# A helical minibinder against a YceI-like protein from Glaciecola

The binder covers a mixed surface on the lipid/polyisoprenoid-binding YceI-like domain-containing protein from Glaciecola sp. Strand residues supply a histidine and a methionine, a helix presents hydroxyl-bearing side chains, and the surrounding loops carry tryptophans and acidic residues. The binder, 63 residues long, meets this surface mainly with its second helix, while its first reaches one of the loops.

Target sequence: MILGAVFALQAFAQQLIERLSANQTKSTIKFSGEHAGMPFEGVFEKWDATLTLPPAQNPEIAATFYLASAKTGDRTYDSTLPEGDWFDIENTPQGRFVSTQIQASAQGRYAVKGELTLRGISKPVAFEMINTGEQLIADIIVQRLAYNIGLESDPDAEWVSAEINIKLRIAI

Starting binder sequence: NERKEERERKIEIIEEMIEIVREAADAIEESGDKSEEAQRIYKALVKLSMLLMRLFVIVKHEQ

Predicted complex (target, then binder):
């Protein structure tokens, strides 16, 4: 065992044990897709997340986002997203992500696996998260129809794209 | 009964409206017209499709 390696590991462990209480003013969780080829983008204005990353002994990411806080700036979309065929906030007001595996793959890079729950439906997701020094960033592709989002309205994704991009920019 | 038959007729009309909107949007896209006027019309059709899809779901679940 190299003395220098032991010292560096101890410094990393101390640095990464802290629970992240994300500064929502400086952080964003965005979603985007296309409607008949026209891009749309929205934000979740209210969410909570805790992150403990490697080399911490028990790394974990857990996030809750409040679906009524979704805003696109378009009146039609903002009145539609809460509806039962879409986010169904009356019955399922929260989306939730809980990690099942976090592996450091390179300096500042993490391979994350976990379960995303929307509309009471849980599906596995996997993505890379990158520490830029100022932010944790990730881009995640979600299949909306796997969660029955818009399933009655647009079951074949003829209007709204089946792929929805989730973009995380979390201030650290 | 009469309310179920009325609901089914409303659904058929809404489905026809969505198809008409799709045909109009497709015509603009196929024309290749990139003018501001064409883009404004296309955006209106796209938003109308969302409202019609929303109406479809509302009517489908009427008692």
């Amino acid at each position: 065992m190299i003395l220098g390696a032991v010292f560096a590991l101890q410094a990393f462990a101390q640095q990464l044990i802290e629970r992240l209480s994300a500064n929502q003013t400086k952080s964003t969780i965005k979603f985007s897709g296309e409607h008949a080829g026209m891009p749309f983008e929205g934000v979740f204005e209210k969410w909570d997340a805790t992150l403990t990353l490697p080399p911490a002994q028990n790394p974990e990411i857990a996030a809750t986002f409040y679906l009524a806080s979704a805003k696109t700036g378009d009146r039609t979309y903002d009145s539609t997203l809460p509806e039962g065929d879409w986010f169904d906030i009356e019955n399922t007001p929260q989306g939730r992500f809980v990690s099942t595996q976090i592996q450091a793959s390179a300096q500042g890079r993490y391979a994350v696996k976990g379960e995303l729950t929307l509309r009471g439906i849980s599906k596995p997701v996997a993505f890379e998260m990158i520490n830029t020094g100022e932010q944790l960033i990730a881009d995640i592709i979600v299949q909306r129809l796997a969660y029955n989002i818009g399933l009655e309205s647009d079951p074949d994704a003829e209007w709204v794209s089946a792929e929805i991009n989730i973009k995380l920019r979390i201030a650290i | 009964n009469e309310r179920k038959e009325e609901r089914e007729r409303k659904i058929e009309i809404i489905e026809e409206m969505i198809e008409i909107v799709r045909e109009a949007a497709d015509a603009i896209e196929e024309s290749g017209d990139k003018s501001e006027e064409a883009q404004r019309i296309y955006k209106a059709l796209v938003k109308l499709s969302m409202l019609l899809m929303r109406l479809f779901v509302i009517v489908k679940h009427e008692q």

Nothing here is measured; every structure and outcome is a computed prediction. Each round edits the incumbent, the best design so far. Target residues are always marked as such, and all others belong to the binder.

## The target loop from E152 to W159

Round 1 makes K60E near the end of helix 2, where the lysine forms a salt bridge with target E152. This variant's predicted binding is far weaker than the incumbent's. No reliable placement on the target emerges, probably because reversing the charge turns an attraction into a repulsion between carboxylates.

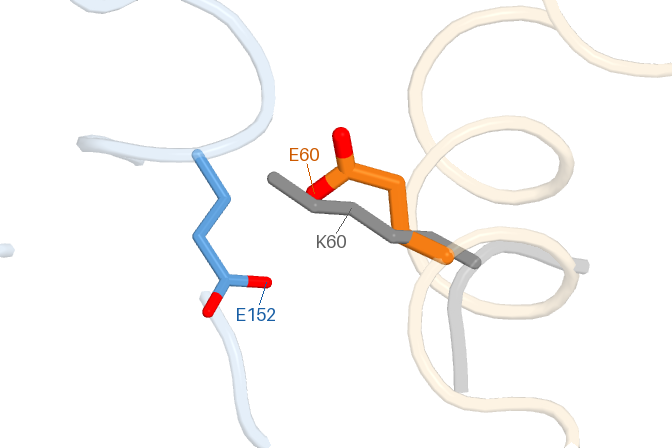
K60E beside target E152, with the old side chain gray, the new one orange and target residues blue. Each close-up shows one of several predicted models, with close polar atoms joined by dashes; the discussion ignores those that don't recur across predictions.

Round 2 tries V21Y in helix 1, replacing a valine that only grazes target W159. In silico, it looks like a large downgrade. The tyrosine finds no lasting partner, I18 leaves target W159, M53 leaves target D154, and S49 loses its hydrogen bond to target H35. Such scattered losses suggest that the bulky ring disturbs how the helices sit.

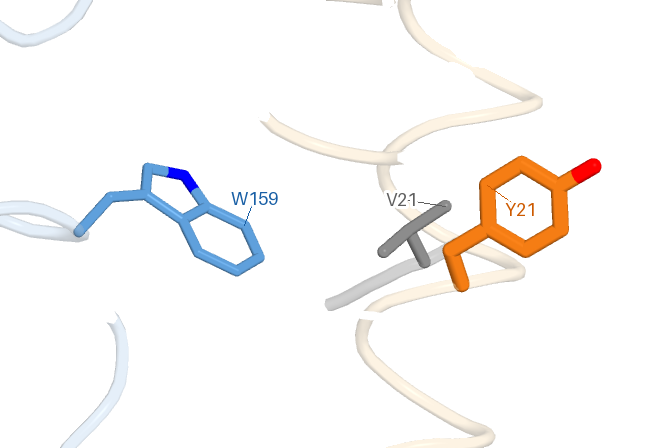
V21Y with target W159.

Round 3 pairs V21P with K60R, changing the valine near target W159 and the lysine bridged to target E152. Predicted affinity falls below the incumbent's. Arginine keeps the salt bridge and K47 gains target T76, but M50 loses that threonine and proline makes no stable target contact. The I18 contact and S49 hydrogen bond vanish again. Proline, lacking a backbone amide hydrogen, may distort helix 1, though neither edit is tested alone.

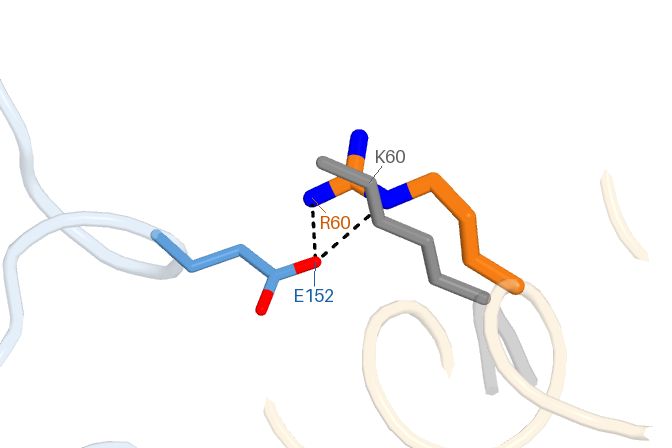
K60R with target E152.

Round 4 combines V21P with M53Q, replacing a helix 2 methionine that rests against target S153, D154 and W159. With these edits, modelled binding weakens sharply. Glutamine retains only target S153, I18 and S49 both leave target W159, and the S49 bond to target H35 breaks. A polar amide may cover the tryptophan poorly, adding to any strain from proline.

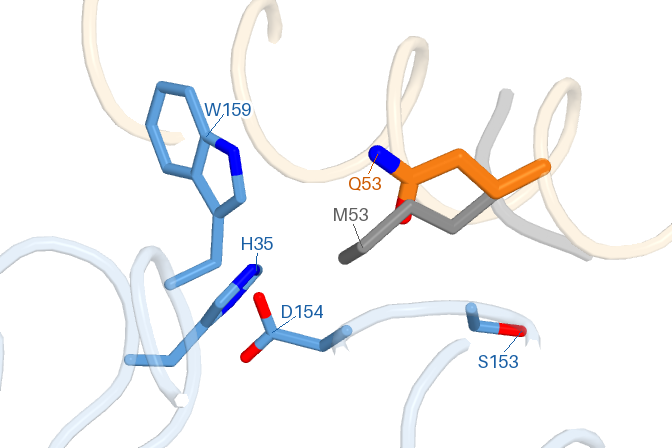
M53Q among target H35, S153, D154 and W159.

## The target helix and its neighbours

Round 5 introduces K43V and K47H in helix 2, where K43 lies against target M38 and K47 forms a salt bridge with target D74. The predictions favor this binder's association over the incumbent's, and both edits carry forward. Valine keeps the methionine contact, while histidine hydrogen-bonds to target D74 and also lies against target T76 and Y77. A nonpolar group plausibly suits methionine, and the ring offers both polarity and packing, but the credit belongs to the pair.

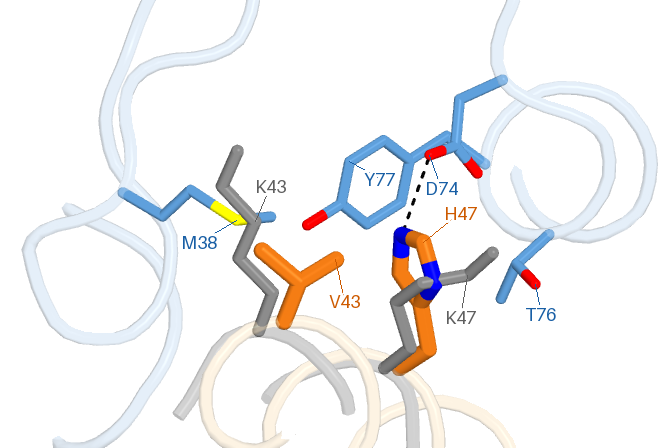
K43V and K47H with target M38, D74, T76 and Y77.

Round 6 makes R22Q and M50A. In helix 1, R22 hydrogen-bonds to the backbone of target E158 and leans on target W159; in helix 2, M50 nestles among target H35, T76, Y77, T80 and W86. Computed binding is far weaker than the incumbent's, and the model finds no convincing arrangement. Alanine probably leaves a hollow and glutamine may fall short of the loop, but their effects cannot be separated.

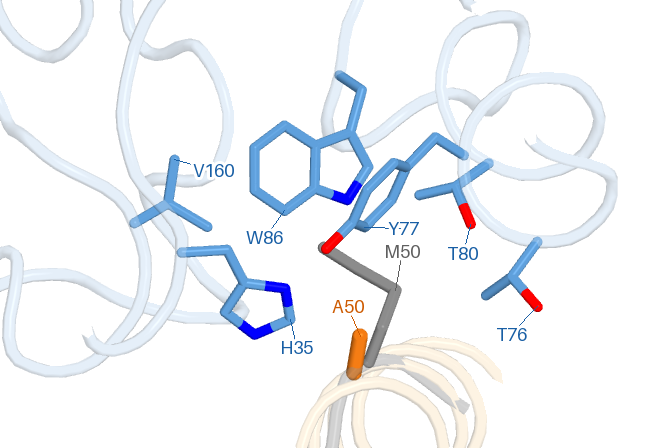
M50A, overlaid on the earlier design's pose, among target H35, T76, Y77, T80 and W86.

Round 7 tests R54L in helix 2. The arginine hydrogen-bonds to target S79 and T80 and forms a salt bridge with target E83. By computation, this looks like a major step down. Leucine merely touches target E83, and V57 slips off target E152 and S153. The site appears to need arginine's charge and hydrogen-bond donors, which a hydrocarbon cannot supply.

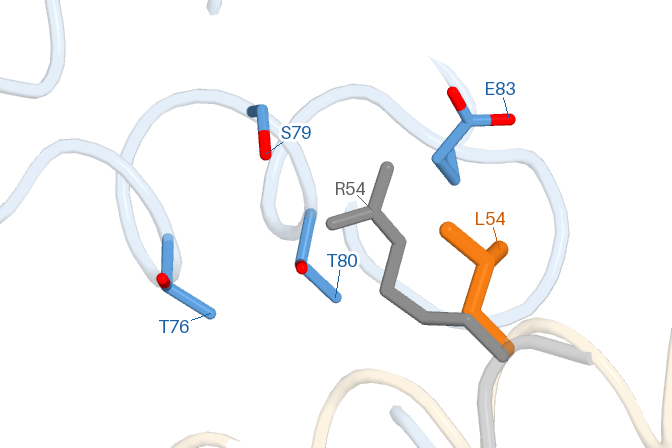
R54L with target T76, S79, T80 and E83.

Round 8 applies R22N and R54E, replacing the arginines that reach target E158 and E83, respectively. Expected affinity stands far below the incumbent's. There is no trustworthy bound structure to inspect, but E54 would probably repel target E83, and asparagine may be too short to reach the loop backbone.

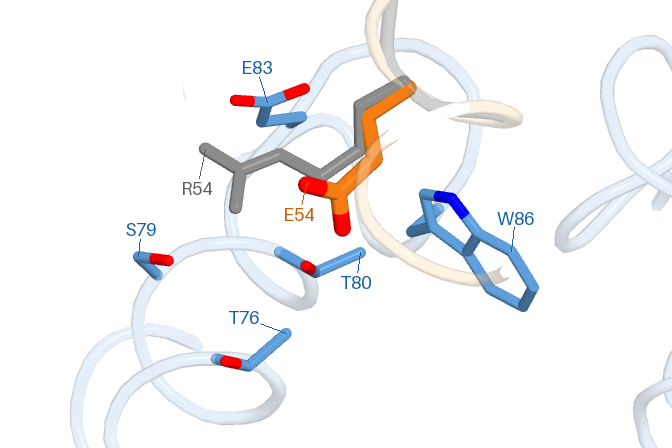
R54E, overlaid on the earlier design's pose, with target S79, T80, E83 and W86.

## Around target W159, A36 and M38

Round 9 makes R22Y alone, at the arginine that meets target E158 and W159. With this edit, predicted binding weakens greatly. Tyrosine still lies against the tryptophan, but the backbone hydrogen bond disappears and M53 loses target D154, although V46 gains target A36. Packing alone seems insufficient at position 22.

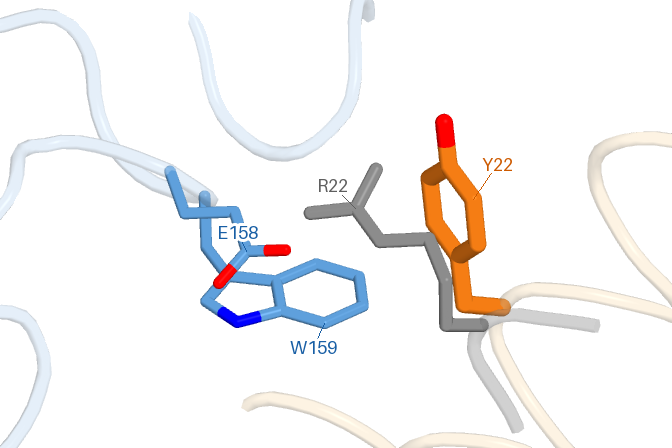
R22Y with target E158 and W159.

Round 10 tries Y42V, at a helix 2 tyrosine that hydrogen-bonds to the backbone of target A36. Modelled association is disfavored relative to the incumbent. Valine touches target M38 but cannot make that bond, which may explain the decline. Other contacts shift too: V21 gains target W159, for example, while M50 loses target W86.

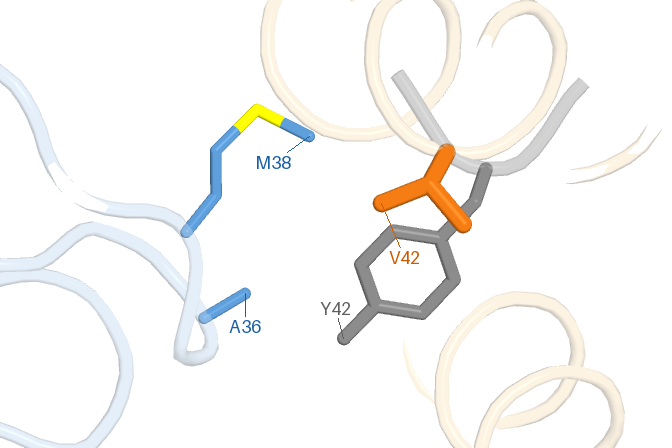
Y42V with target A36 and M38.

Round 11 makes A25L in helix 1, where alanine has no consistent contact with the target. This variant's predicted binding is stronger than the incumbent's, so A25L joins K43V and K47H. Leucine reaches target W159, alongside I18 and R22. Covering more of the indole ring with a nonpolar, helix-friendly side chain apparently outweighs the loss of contact between H47 and target Y77.

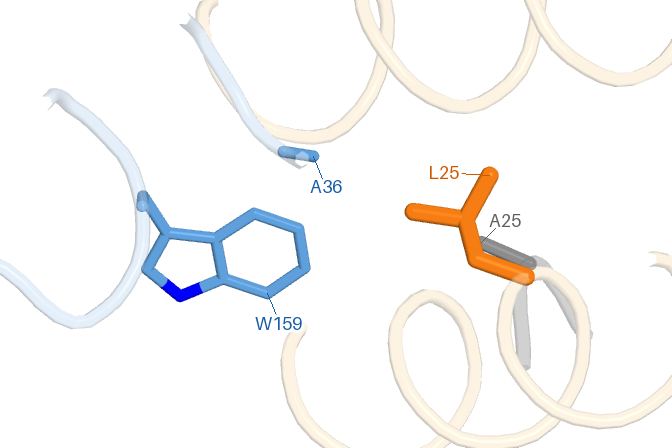
A25L with target A36 and W159.

Round 12 combines L25F and L51F, enlarging the leucines against target W159 and, from helix 2, target T76. In silico, the pair looks like a severe downgrade. Both rings keep those partners, F25 adds target A36, and R22 gains a salt bridge to target E158. However, M50 loses target W86 and K60 loses its bridge to target E152. The added bulk at either site may shift the binder out of position.

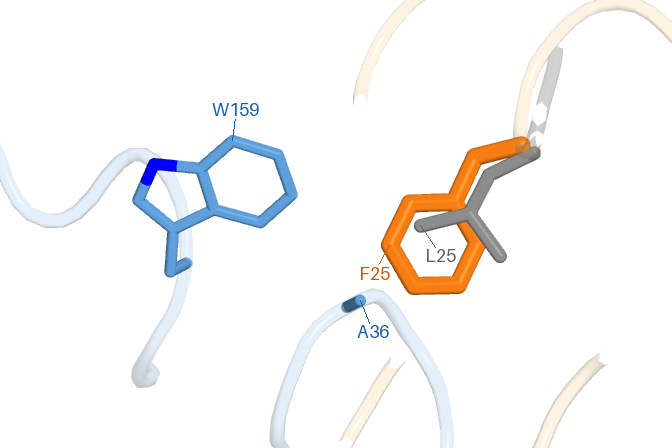
L25F with target A36 and W159.

Round 13 tests R22E, again replacing the arginine that meets target E158 and W159. Computed affinity lies far below the incumbent's, with no dependable docking geometry. Glutamate cannot donate the hydrogen bond, and its charge is likely unwelcome beside this acidic loop.

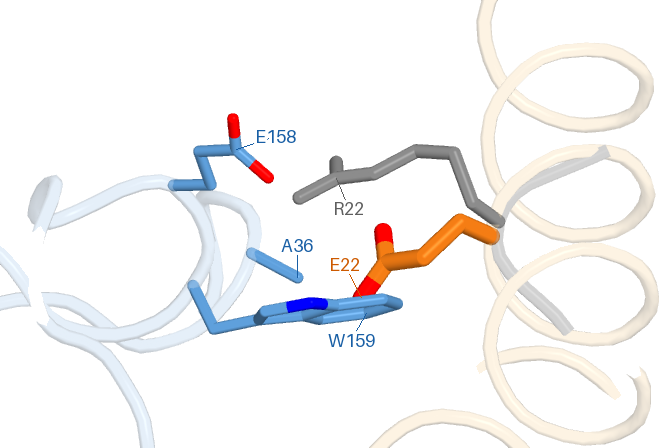
R22E, overlaid on the earlier design's pose, with target A36, E158 and W159.

## Target D74 to E83, and the binder's N-terminus

Round 14 makes V43A and R54Y, changing the valine on target M38 and the arginine bonded to target S79, T80 and E83. With both edits, predicted binding drops steeply. Alanine still touches the methionine, but tyrosine only rests against target E83, and H47, M50 and V57 each lose some packing. The missing polar bonds are a likely cause, as with R54L, though V43A may contribute.

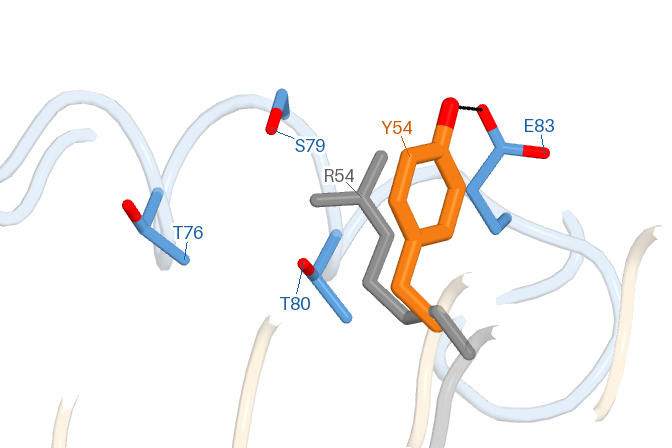
R54Y with target T76, S79, T80 and E83.

Round 15 pairs the same R54Y with L51K, at the leucine lying on target T76. Association is strongly disfavored in the prediction, relative to the incumbent. Lysine only brushes target T76 and S79, tyrosine again makes none of arginine's polar bonds, and M50 loses target W86. A positive charge nearby does not seem to stand in for R54.

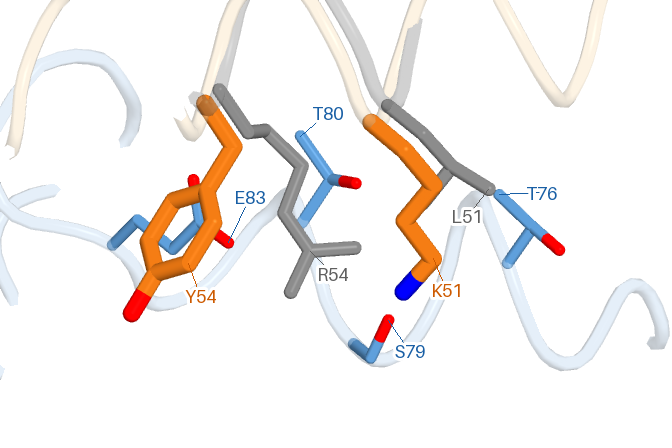
R54Y and L51K with target T76, S79, T80 and E83.

Round 16 makes K4E near the start of helix 1, where the lysine has no regular target partner. Predicted binding is on par with that of the incumbent, which stays in place. Glutamate finds no partner either, suggesting that charge matters little away from the interface.

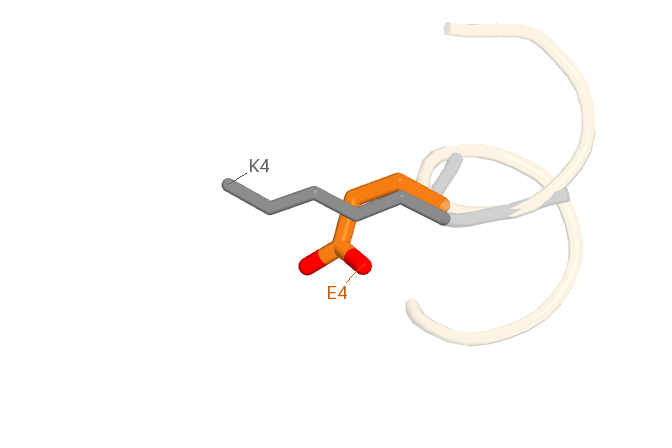
K4E, with no target residue close enough to be drawn.

Round 17 combines R22L and H47Y. The arginine meets target E158 and W159, while the histidine bonds to target D74 and touches target T76. Checked computationally, the pair looks much worse than the incumbent. Tyrosine keeps the hydrogen bond to target D74 and reaches target M38 and Y77. Leucine stays on target W159 without the backbone bond, and K60 loses its salt bridge. The resemblance to R22Y makes arginine's removal a plausible cause, but H47Y's own effect is unknown.

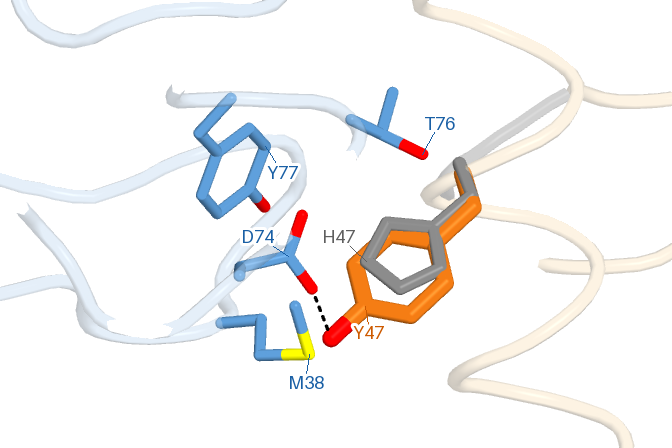
H47Y with target M38, D74, T76 and Y77.

## The interface as a whole

The best design carries A25L, K43V and K47H. It is predicted to bind better than the starting design, and its interface is modelled with confidence.

Final binder sequence: NERKEERERKIEIIEEMIEIVREALDAIEESGDKSEEAQRIYVALVHLSMLLMRLFVIVKHEQ

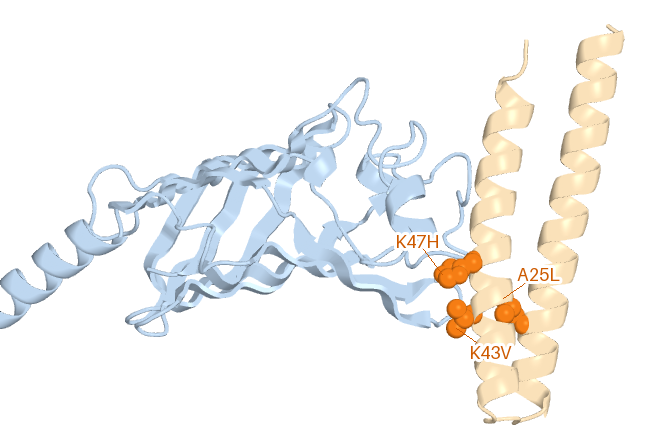
The final complex, with the target pale blue, the binder pale orange and the side chains changed by A25L, K43V and K47H as orange spheres.

The predictions favor a nonpolar centre built from moderately sized side chains. M50 sits between target H35, the target helix and target W86, while I18, L25 and M53 surround target W159. V43 and V46 cover target M38, and L51 rests on target T76.

Around that centre, they favor well-placed hydrogen-bond donors and positive charges: R22 for the backbone of target E158, R54 for target S79, T80 and E83, K60 for target E152, and Y42 for the backbone of target A36. Single edits support each of these, whereas H47, facing target D74, is favored only as tested together with V43.

They disfavor acidic residues facing the target's acidic loops, replacing R22 or R54 with side chains that merely pack, and tyrosine at position 21. Paired edits also caution, less directly, against proline at 21, alanine at 50, glutamine at 53 and phenylalanines at 25 and 51.